The target is a DUF3617 domain-containing protein from Sphingomonas.

Target sequence: MKRLVLIALALSGCGGQSTNESAGKTGEIDVTNASVAEVQAQTKAAGAAMRFDPGQWRTTIEVLEADIPGLPPQMAGEMKRRMLQKSTVSSCMTPEQAANPNEDLFAGKSGNCRFDRFTMKDGKVDAAMTCAGDGSGAGAAKIAMTGTFDKRRFELENRIEAAGPGAAQAMKMRSRVTGERTGDCA

Starting minibinder: MFSALLSLIPDIILPQRRVVERMLRAMEDEDTDPEEILDAFDDAVEEFGESVEDAIRSILRRK

The predicted pose of the binder on its target:
Amino acid sequence: MKRLVLIALALSGCGGQSTNESAGKTGEIDVTNASVAEVQAQTKAAGAAMRFDPGQWRTTIEVLEADIPGLPPQMAGEMKRRMLQKSTVSSCMTPEQAANPNEDLFAGKSGNCRFDRFTMKDGKVDAAMTCAGDGSGAGAAKIAMTGTFDKRRFELENRIEAAGPGAAQAMKMRSRVTGERTGDCA
Amino acid sequence: MFSALLSLIPDIILPQRRVVERMLRAMEDEDTDPEEILDAFDDAVEEFGESVEDAIRSILRRK
């Protein structure tokens, strides 16, 4: 009896990782060393608690940094100048769209990737992924996303480091995607 | 129940990874003209922005 109680306590998951049940109740996710499928299940469970308001939304996409190994300094300066341009999209989110989530987070394109961490709580997101290279052209990659959000705004900063086969240094890229509800749909 | 933020994670990450992979391929050939590298970067960033825009519009208009 005493030994069975100790085993049951070990199965309750010391360490504070979230579950599908807790994500559904709180809208919060906090996991480490998780598969894409595990994160996808928790994001689906959490979706009821983390909804954007419907309305007119404006989204801005920026490339903040691109570091290409071996690029001459003159070209790096020109590339940085070209990155100052922003891309902006405006679109209407209906109440029905706000209620109907995308069911397939990665569309099955995640076999080489795993989450080192995924935290989504207190209006903040922090995710890190490691992807294995496949040996033919796609090298190993490390991906990170951090940001803030609420029902009417989000700001996501995204970083990737990836190398081709045999490359001495990884290419780095940093981007920012910002969304904001601007009002009712026209 | 919809969460547009959670749907945006792969819709940003995957296009951004494609930019990096395209640039790494363009840099493989050491004889490539430097101006061709800059043009490839412009094209890849434009495709990244368009892919993210299409994904955002698809999420916002889906259903």
């Amino acid at each position: 009896m005493k030994r069975l109680v100790l085993i049951a306590l070990a199965l309750s998951g010391c360490g504070g990782q979230s579950t599908n049940e807790s994500a559904g109740k709180t809208g919060e996710i906090d996991v480490t060393n998780a598969s894409v499928a595990e994160v996808q299940a928790q994001t689906k469970a959490a979706g009821a608690a983390m909804r954007f308001d419907p309305g007119q939304w404006r989204t801005t996409i920026e490339v903040l940094e691109a570091d290409i190994p071996g690029l001459p300094p003159q070209m790096a300066g020109e590339m940085k100048r070209r990155m100052l341009q922003k891309s902006t999209v405006s679109s209407c989110m209906t109440p029905e769209q706000a209620a109907n989530p995308n069911e397939d987070l990665f569309a099955g394109k995640s076999g080489n990737c795993r989450f080192d961490r995924f935290t989504m709580k207190d209006g903040k997101v922090d995710a890190a992924m490691t992807c294995a290279g496949d040996g033919s052209g796609a090298g190993a990659a490390k991906i990170a996303m951090t940001g803030t959000f609420d029902k009417r705004r989000f700001e996501l900063e995204n970083r990737i480091e990836a190398a081709g086969p045999g490359a001495a240094q990884a290419m780095k890229m940093r981007s920012r995607v910002t969304g904001e509800r601007t009002g009712d749909c026209a | 129940m919809f969460s547009a933020l959670l749907s945006l994670i792969p819709d940003i990450i995957l296009p951004q990874r494609r930019v990096v992979e395209r640039m790494l391929r363009a840099m493989e050939d050491e004889d490539t003209d430097p101006e061709e590298i800059l043009d490839a970067f412009d094209d890849a960033v434009e495709e990244f922005g368009e892919s993210v825009e299409d994904a955002i519009r698809s999420i916002l208009r889906r259903k």

Nothing here is measured in a lab: every structure and every effect is a computer prediction.

What does I56L do in the binder's second helix? The variant ranks lower than the starting design, which remains the current lead. Both side chains rest against T59 on a target strand. Binder R57 loses the target's V89 while a few contacts form elsewhere, so the contacts offer no clear explanation.

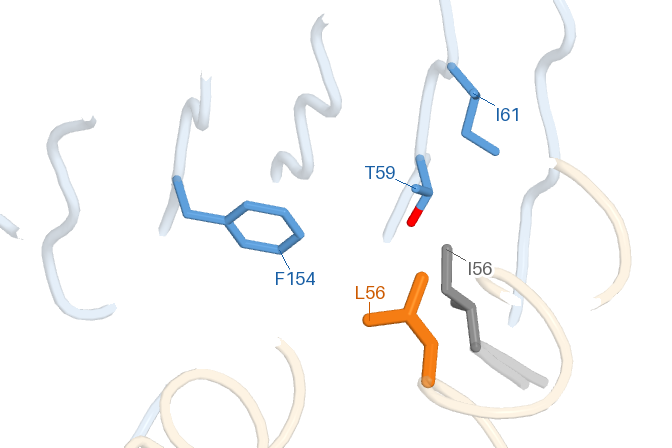
Binder swap I56L near target T59, I61 and F154, with the old side chain gray, the new one orange and target residues blue. These views use one predicted model apiece and draw its polar contacts as dashes; some don't hold up in repeat predictions, and the text doesn't count them.

How does A4M/R17M fare in the first helix? The predicted effect is negative. In the lead, A4 sits against the target's F52, and R17 lies along its C131 and I160. The swaps add bulk at one site and remove a charge at the other, but the variant cannot be placed reliably, and neither can be singled out.

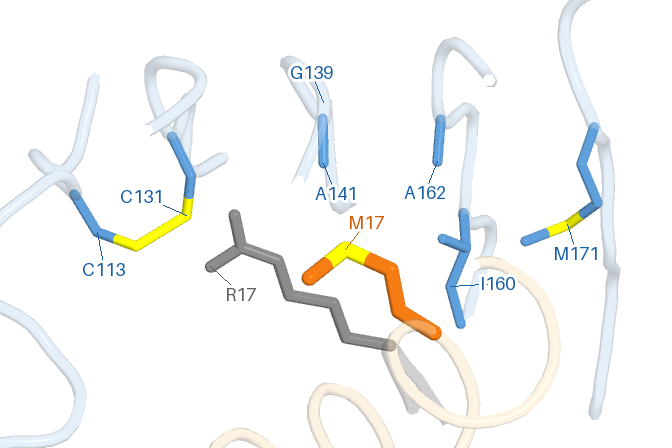
R17M with target C131, I160 and their neighbours.

What about M1G/Q16D, at the binder's tip and in its first helix? This pair is predicted to bind far worse, and its position on the target is uncertain. M1 normally touches target R51. Q16 lies against target I160 and M173 and hydrogen bonds to S175 and the backbone of N158 and M173. Aspartate is shorter, charged and unable to donate side-chain hydrogen bonds, which makes it a plausible cause, though glycine may contribute.

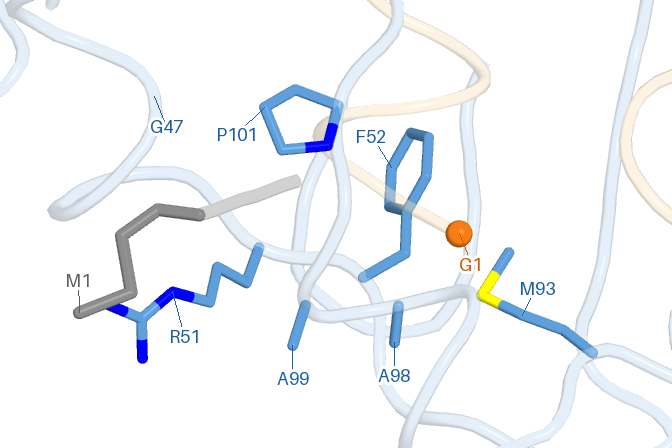
M1G, overlaid on the earlier design's pose, near target R51 and F52.

What happens with F41I, in the second helix? The swap is predicted to be deleterious. The phenylalanine ring spans the target's A66 and the helical residues M79 and M83, whereas isoleucine reaches only M79. The binder also shifts, and its I9, I12 and Q16 each lose a contact. This patch seems to need more than a greasy side chain: size and shape probably matter too.

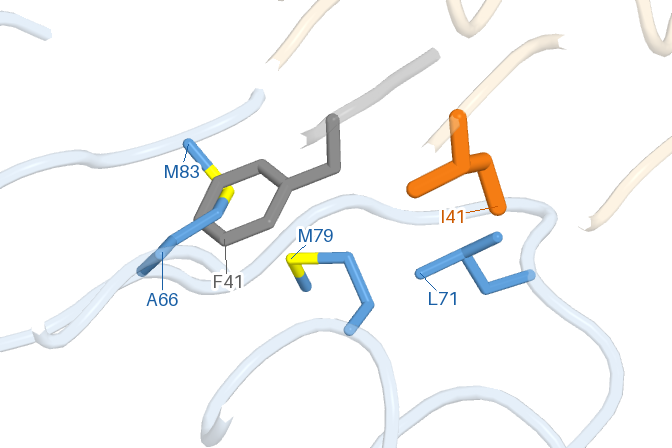
F41I among target A66, L71, M79 and M83.

Where does V20I/R62G rank? It ranks lower, with no dependable binding arrangement to inspect. In the lead, V20 in the first helix nestles among target I160, M171 and M173, while R62 in the binder's tail only grazes Q97. Crowding at position 20 is a reasonable suspicion, but this pair cannot establish it.

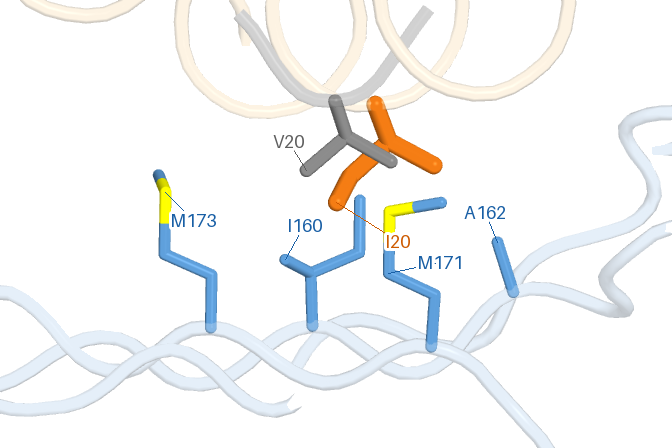
V20I beside target I160, A162, M171 and M173.

How does the first helix respond to I13Y? The variant is predicted to bind worse. I13 makes a hydrophobic contact with I143 on a target strand. Tyrosine brings a broad ring and a hydroxyl that may not fit there, although the modelled complex is too uncertain to show a clash.

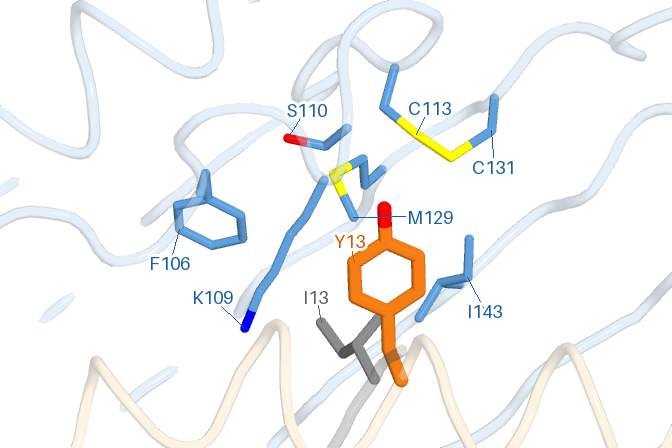
I13Y near target F106, M129, C131 and I143.

Back in the second helix, what does F41D do? It is predicted to be very harmful, more so than isoleucine, and no trustworthy placement emerges. Aspartate would put a small, charged group where the ring covers target A66, M79 and M83. Together, the two swaps suggest that losing bulk here is costly and that losing hydrophobic character as well costs more.

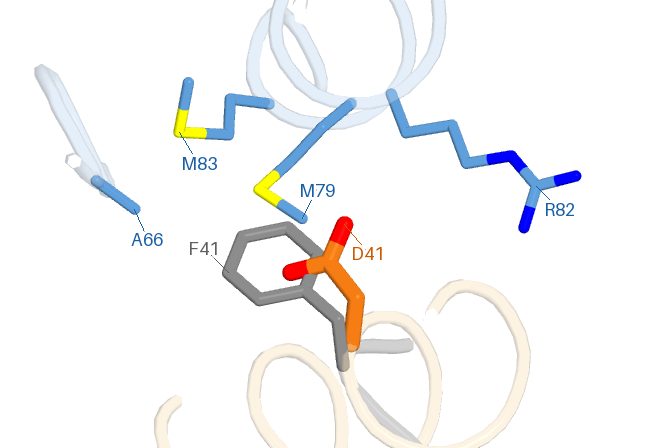
F41D, overlaid on the earlier design's pose, with target A66, M79, R82 and M83.

And V20M, made on its own? The predicted effect is negative. Methionine is hydrophobic like valine, but longer, and the space among target I160, M171 and M173 may be too tight for it. That would also fit the variant carrying V20I, though neither gives a structure reliable enough to check.

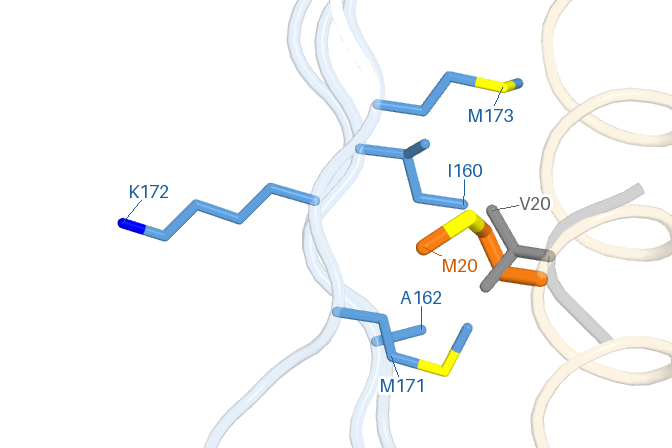
V20M with target I160, A162, M171 and M173.

What comes of L14Q, in the first helix? It is predicted to be beneficial and becomes the current lead. Leucine lies against K109 in a target loop, while glutamine only brushes K109 and F106. A polar group may be more comfortable beside a lysine at the interface's edge. Further along, binder L24 gains target Q169 and A170, and E28 forms a backbone hydrogen bond with Q169, so the benefit may be indirect.

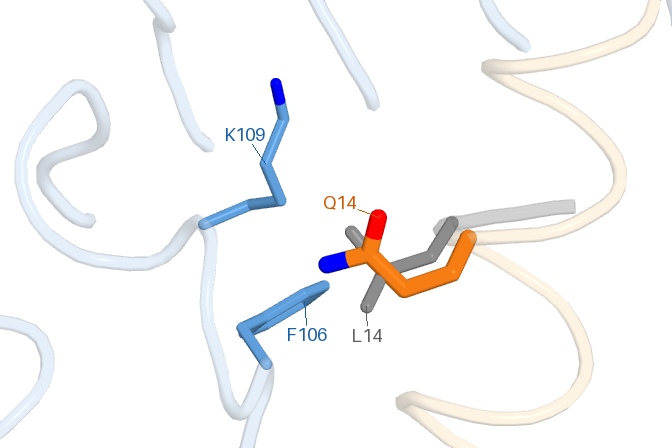
L14Q next to target F106 and K109.

With Q14 in place, what is the effect of V52W in the second helix? The variant ranks lower. Valine touches target I61, and tryptophan extends that to T59 and V177. However, binder I59 loses its backbone hydrogen bond to target Q97, and the bond to Q169 passes from E28 to L24. Perhaps the large ring disturbs the helix's seating; touching more of the target is not necessarily a gain.

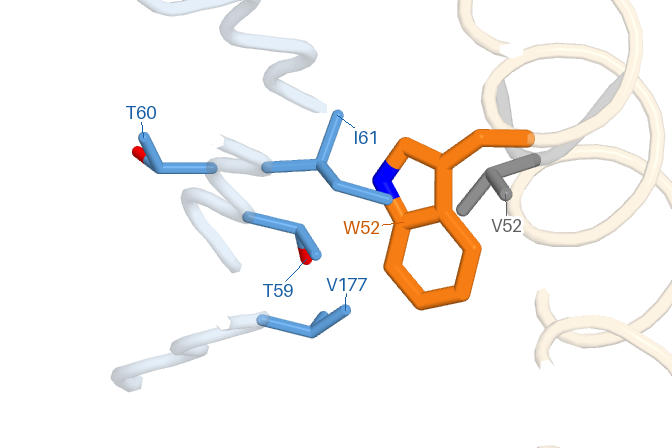
V52W over target T59, I61 and V177.

How does L24K fare, late in the first helix? The swap is predicted to be harmful. Leucine covers target A162, A163, G164, Q169 and A170, whereas lysine keeps only G164 of these and adds M171. Binder Q16 also loses its hydrogen bond to the N158 backbone. This largely nonpolar stretch seems better served by a branched hydrophobe than by a long, charged chain.

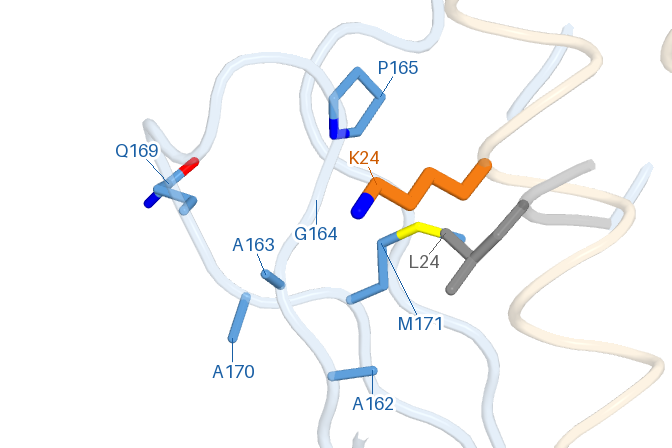
L24K beside target A162, A163, G164, Q169, A170 and M171.

What does adding a hydroxyl through F48Y do to the second helix? The variant is predicted to bind worse. The ring keeps target I61, V63, M173 and S175 and gains a hydrogen bond to S175. Meanwhile, binder Q16 loses its own bond to that serine, and V20 loses M173. The tyrosine apparently competes with Q16 for a partner, so the new bond is only a trade.

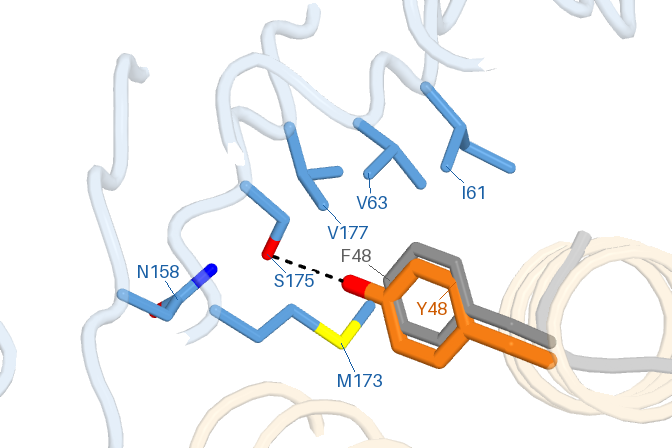
F48Y among target I61, V63, M173 and S175.

What follows from M23V, in the first helix? The predicted effect is positive, and the swap joins L14Q in the current lead. Methionine touches target M171, while the shorter valine touches both M171 and I68. Binder M27 gains G70 and Q169, and L24 takes over the backbone bond to Q169 from E28. A compact side chain may let this end of the helix settle against the target's loops.

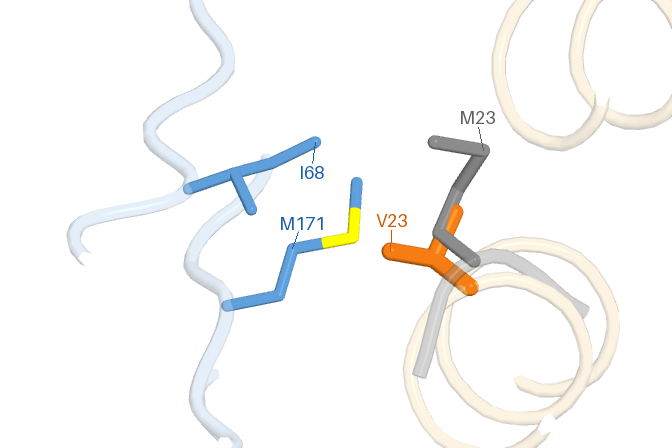
M23V with target I68 and M171.

What about R17Q/G49F, one swap in each helix? The pair is predicted to be helpful, and both swaps carry into the current lead. Position 17 gives up target C131 and a hydrogen bond to N112, keeps I160 and gains I143. Glycine 49 scarcely reaches the target, but phenylalanine spreads across strand residues I61, E62, V63, Q85, K86 and S87. Binder Q16 also adds a hydrogen bond to N158. Filling vacant surface with a ring is an appealing explanation, but neither swap is tried alone.

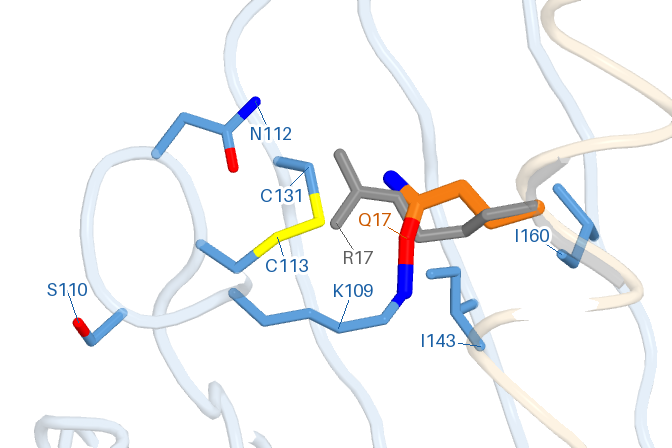
R17Q near target N112, C131, I143 and I160.

What does R57N bring to the second helix? It is predicted to be neutral, so the lead stands. Arginine is only in glancing contact with target V89, and asparagine hydrogen bonds to S91. Binder I56 loses V89 and Q14 loses K109. The new bond may be offset by those losses, or too exposed to water to matter much.

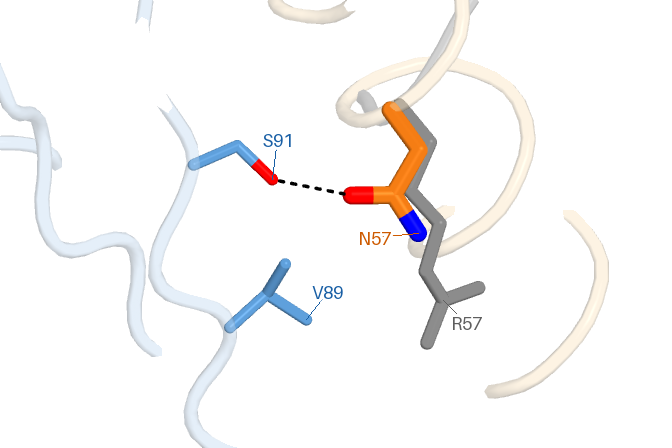
R57N beside target V89 and S91.

How does A4H/L6F do near the start of the first helix? The pair is predicted to be harmless but brings no clear gain, and is not kept. Histidine trades alanine's contact with target F52 for packing and backbone hydrogen bonds at Q97 and A98. Phenylalanine retains leucine's T43 and M120 and adds A46, G47 and L105. There seems to be room here, although opposing effects could be cancelling.

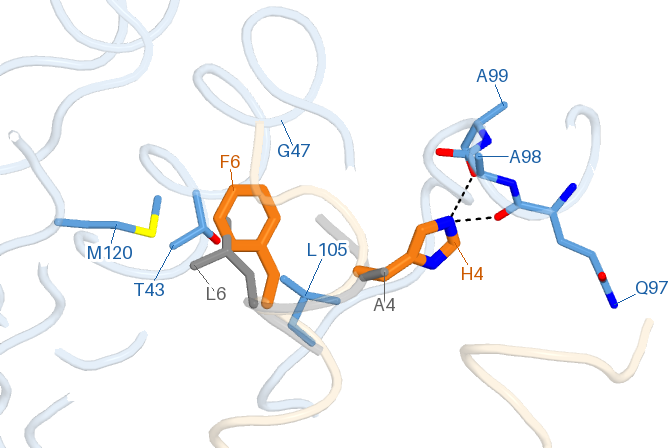
A4H and L6F with target T43, G47, Q97, A98, L105 and M120.

And if L6F is paired with a different first-helix swap, as L6F/E21S? The predicted effect is again neutral, leaving the lead unchanged. F6 keeps target T43 and M120, this time adding I29 and A46. Serine drops glutamate's contact with A138 and finds no stable replacement. Position 6 appears to accept either hydrophobe, and the contact at 21 looks dispensable.

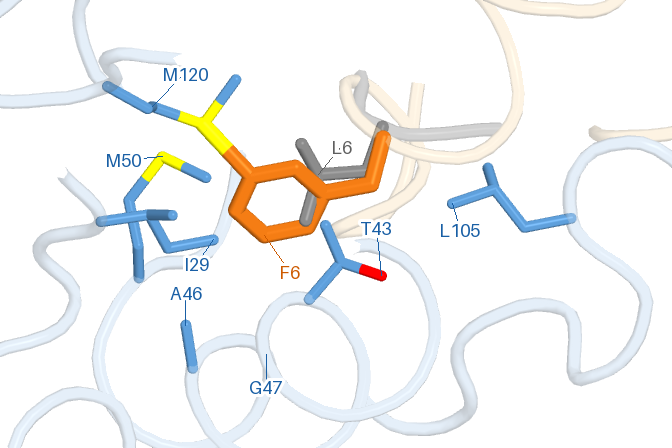
L6F among target I29, T43, A46 and M120.

What is the result of F2I/Q16D, both in the first helix? The variant ranks far lower. Isoleucine keeps phenylalanine's packing on target M50 but loses M120 and the backbone hydrogen bond with M50. Aspartate still bonds to N158 and S175, yet loses glutamine's bonds to the backbone of N158 and M173, along with its packing on those residues and I160. Both variants containing Q16D fall steeply, which points to the aspartate, though it is never isolated.

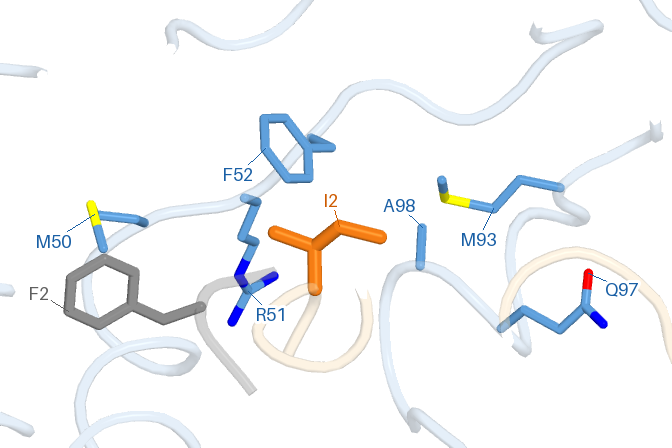
F2I near target M50, R51 and F52, with the old binder overlaid on the new pose.

The best design overall carries L14Q/R17Q/M23V/G49F. It is predicted to bind far better than the start, and its interface is modelled with confidence.

Final sequence: MFSALLSLIPDIIQPQQRVVERVLRAMEDEDTDPEEILDAFDDAVEEFFESVEDAIRSILRRK

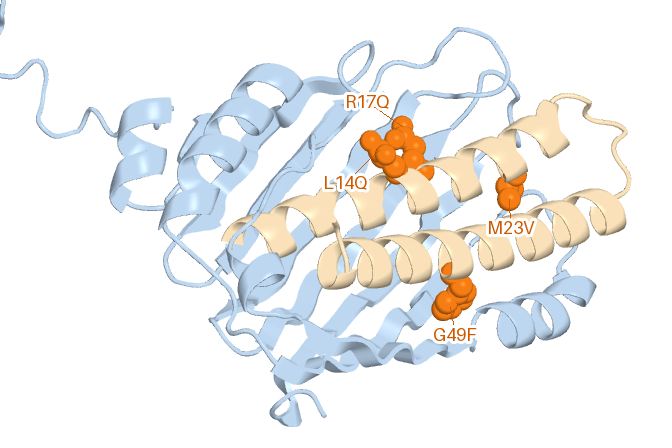
The whole final complex, with the target pale blue, the binder pale orange and the side chains that differ from the start as orange spheres.

So what does this target want from a binder? The predictions favor two helices presenting well-fitted hydrophobic side chains around a polar anchor. That anchor is binder Q16, whose amide bonds to target N158, S175 and the M173 backbone. Along the first helix, they favor isoleucine at 13 against target I143, compact valines at 20 and 23 against M171, and leucine at 24 over A162 and A170. Glutamine suits the edge at 14. Binder L5, I9 and I12 add hydrophobic packing around target F52, M145 and L156, but their importance is untested.

On the second helix, the predictions favor phenylalanine at 41 against target M79 and M83, phenylalanine at 48 against I61 and V63, valine at 52 and isoleucine at 56. F49 and Q17 are supported only as a pair. Positions 6, 21 and 57 appear tolerant of the swaps tried.

The predictions argue against charge at 24 and 41, and probably at 16, against extra bulk at 13, 20 and 52, and against a hydroxyl at 48 that competes with Q16. Added contacts alone do not reliably raise a design's rank, so each new side chain is best judged along with what it displaces.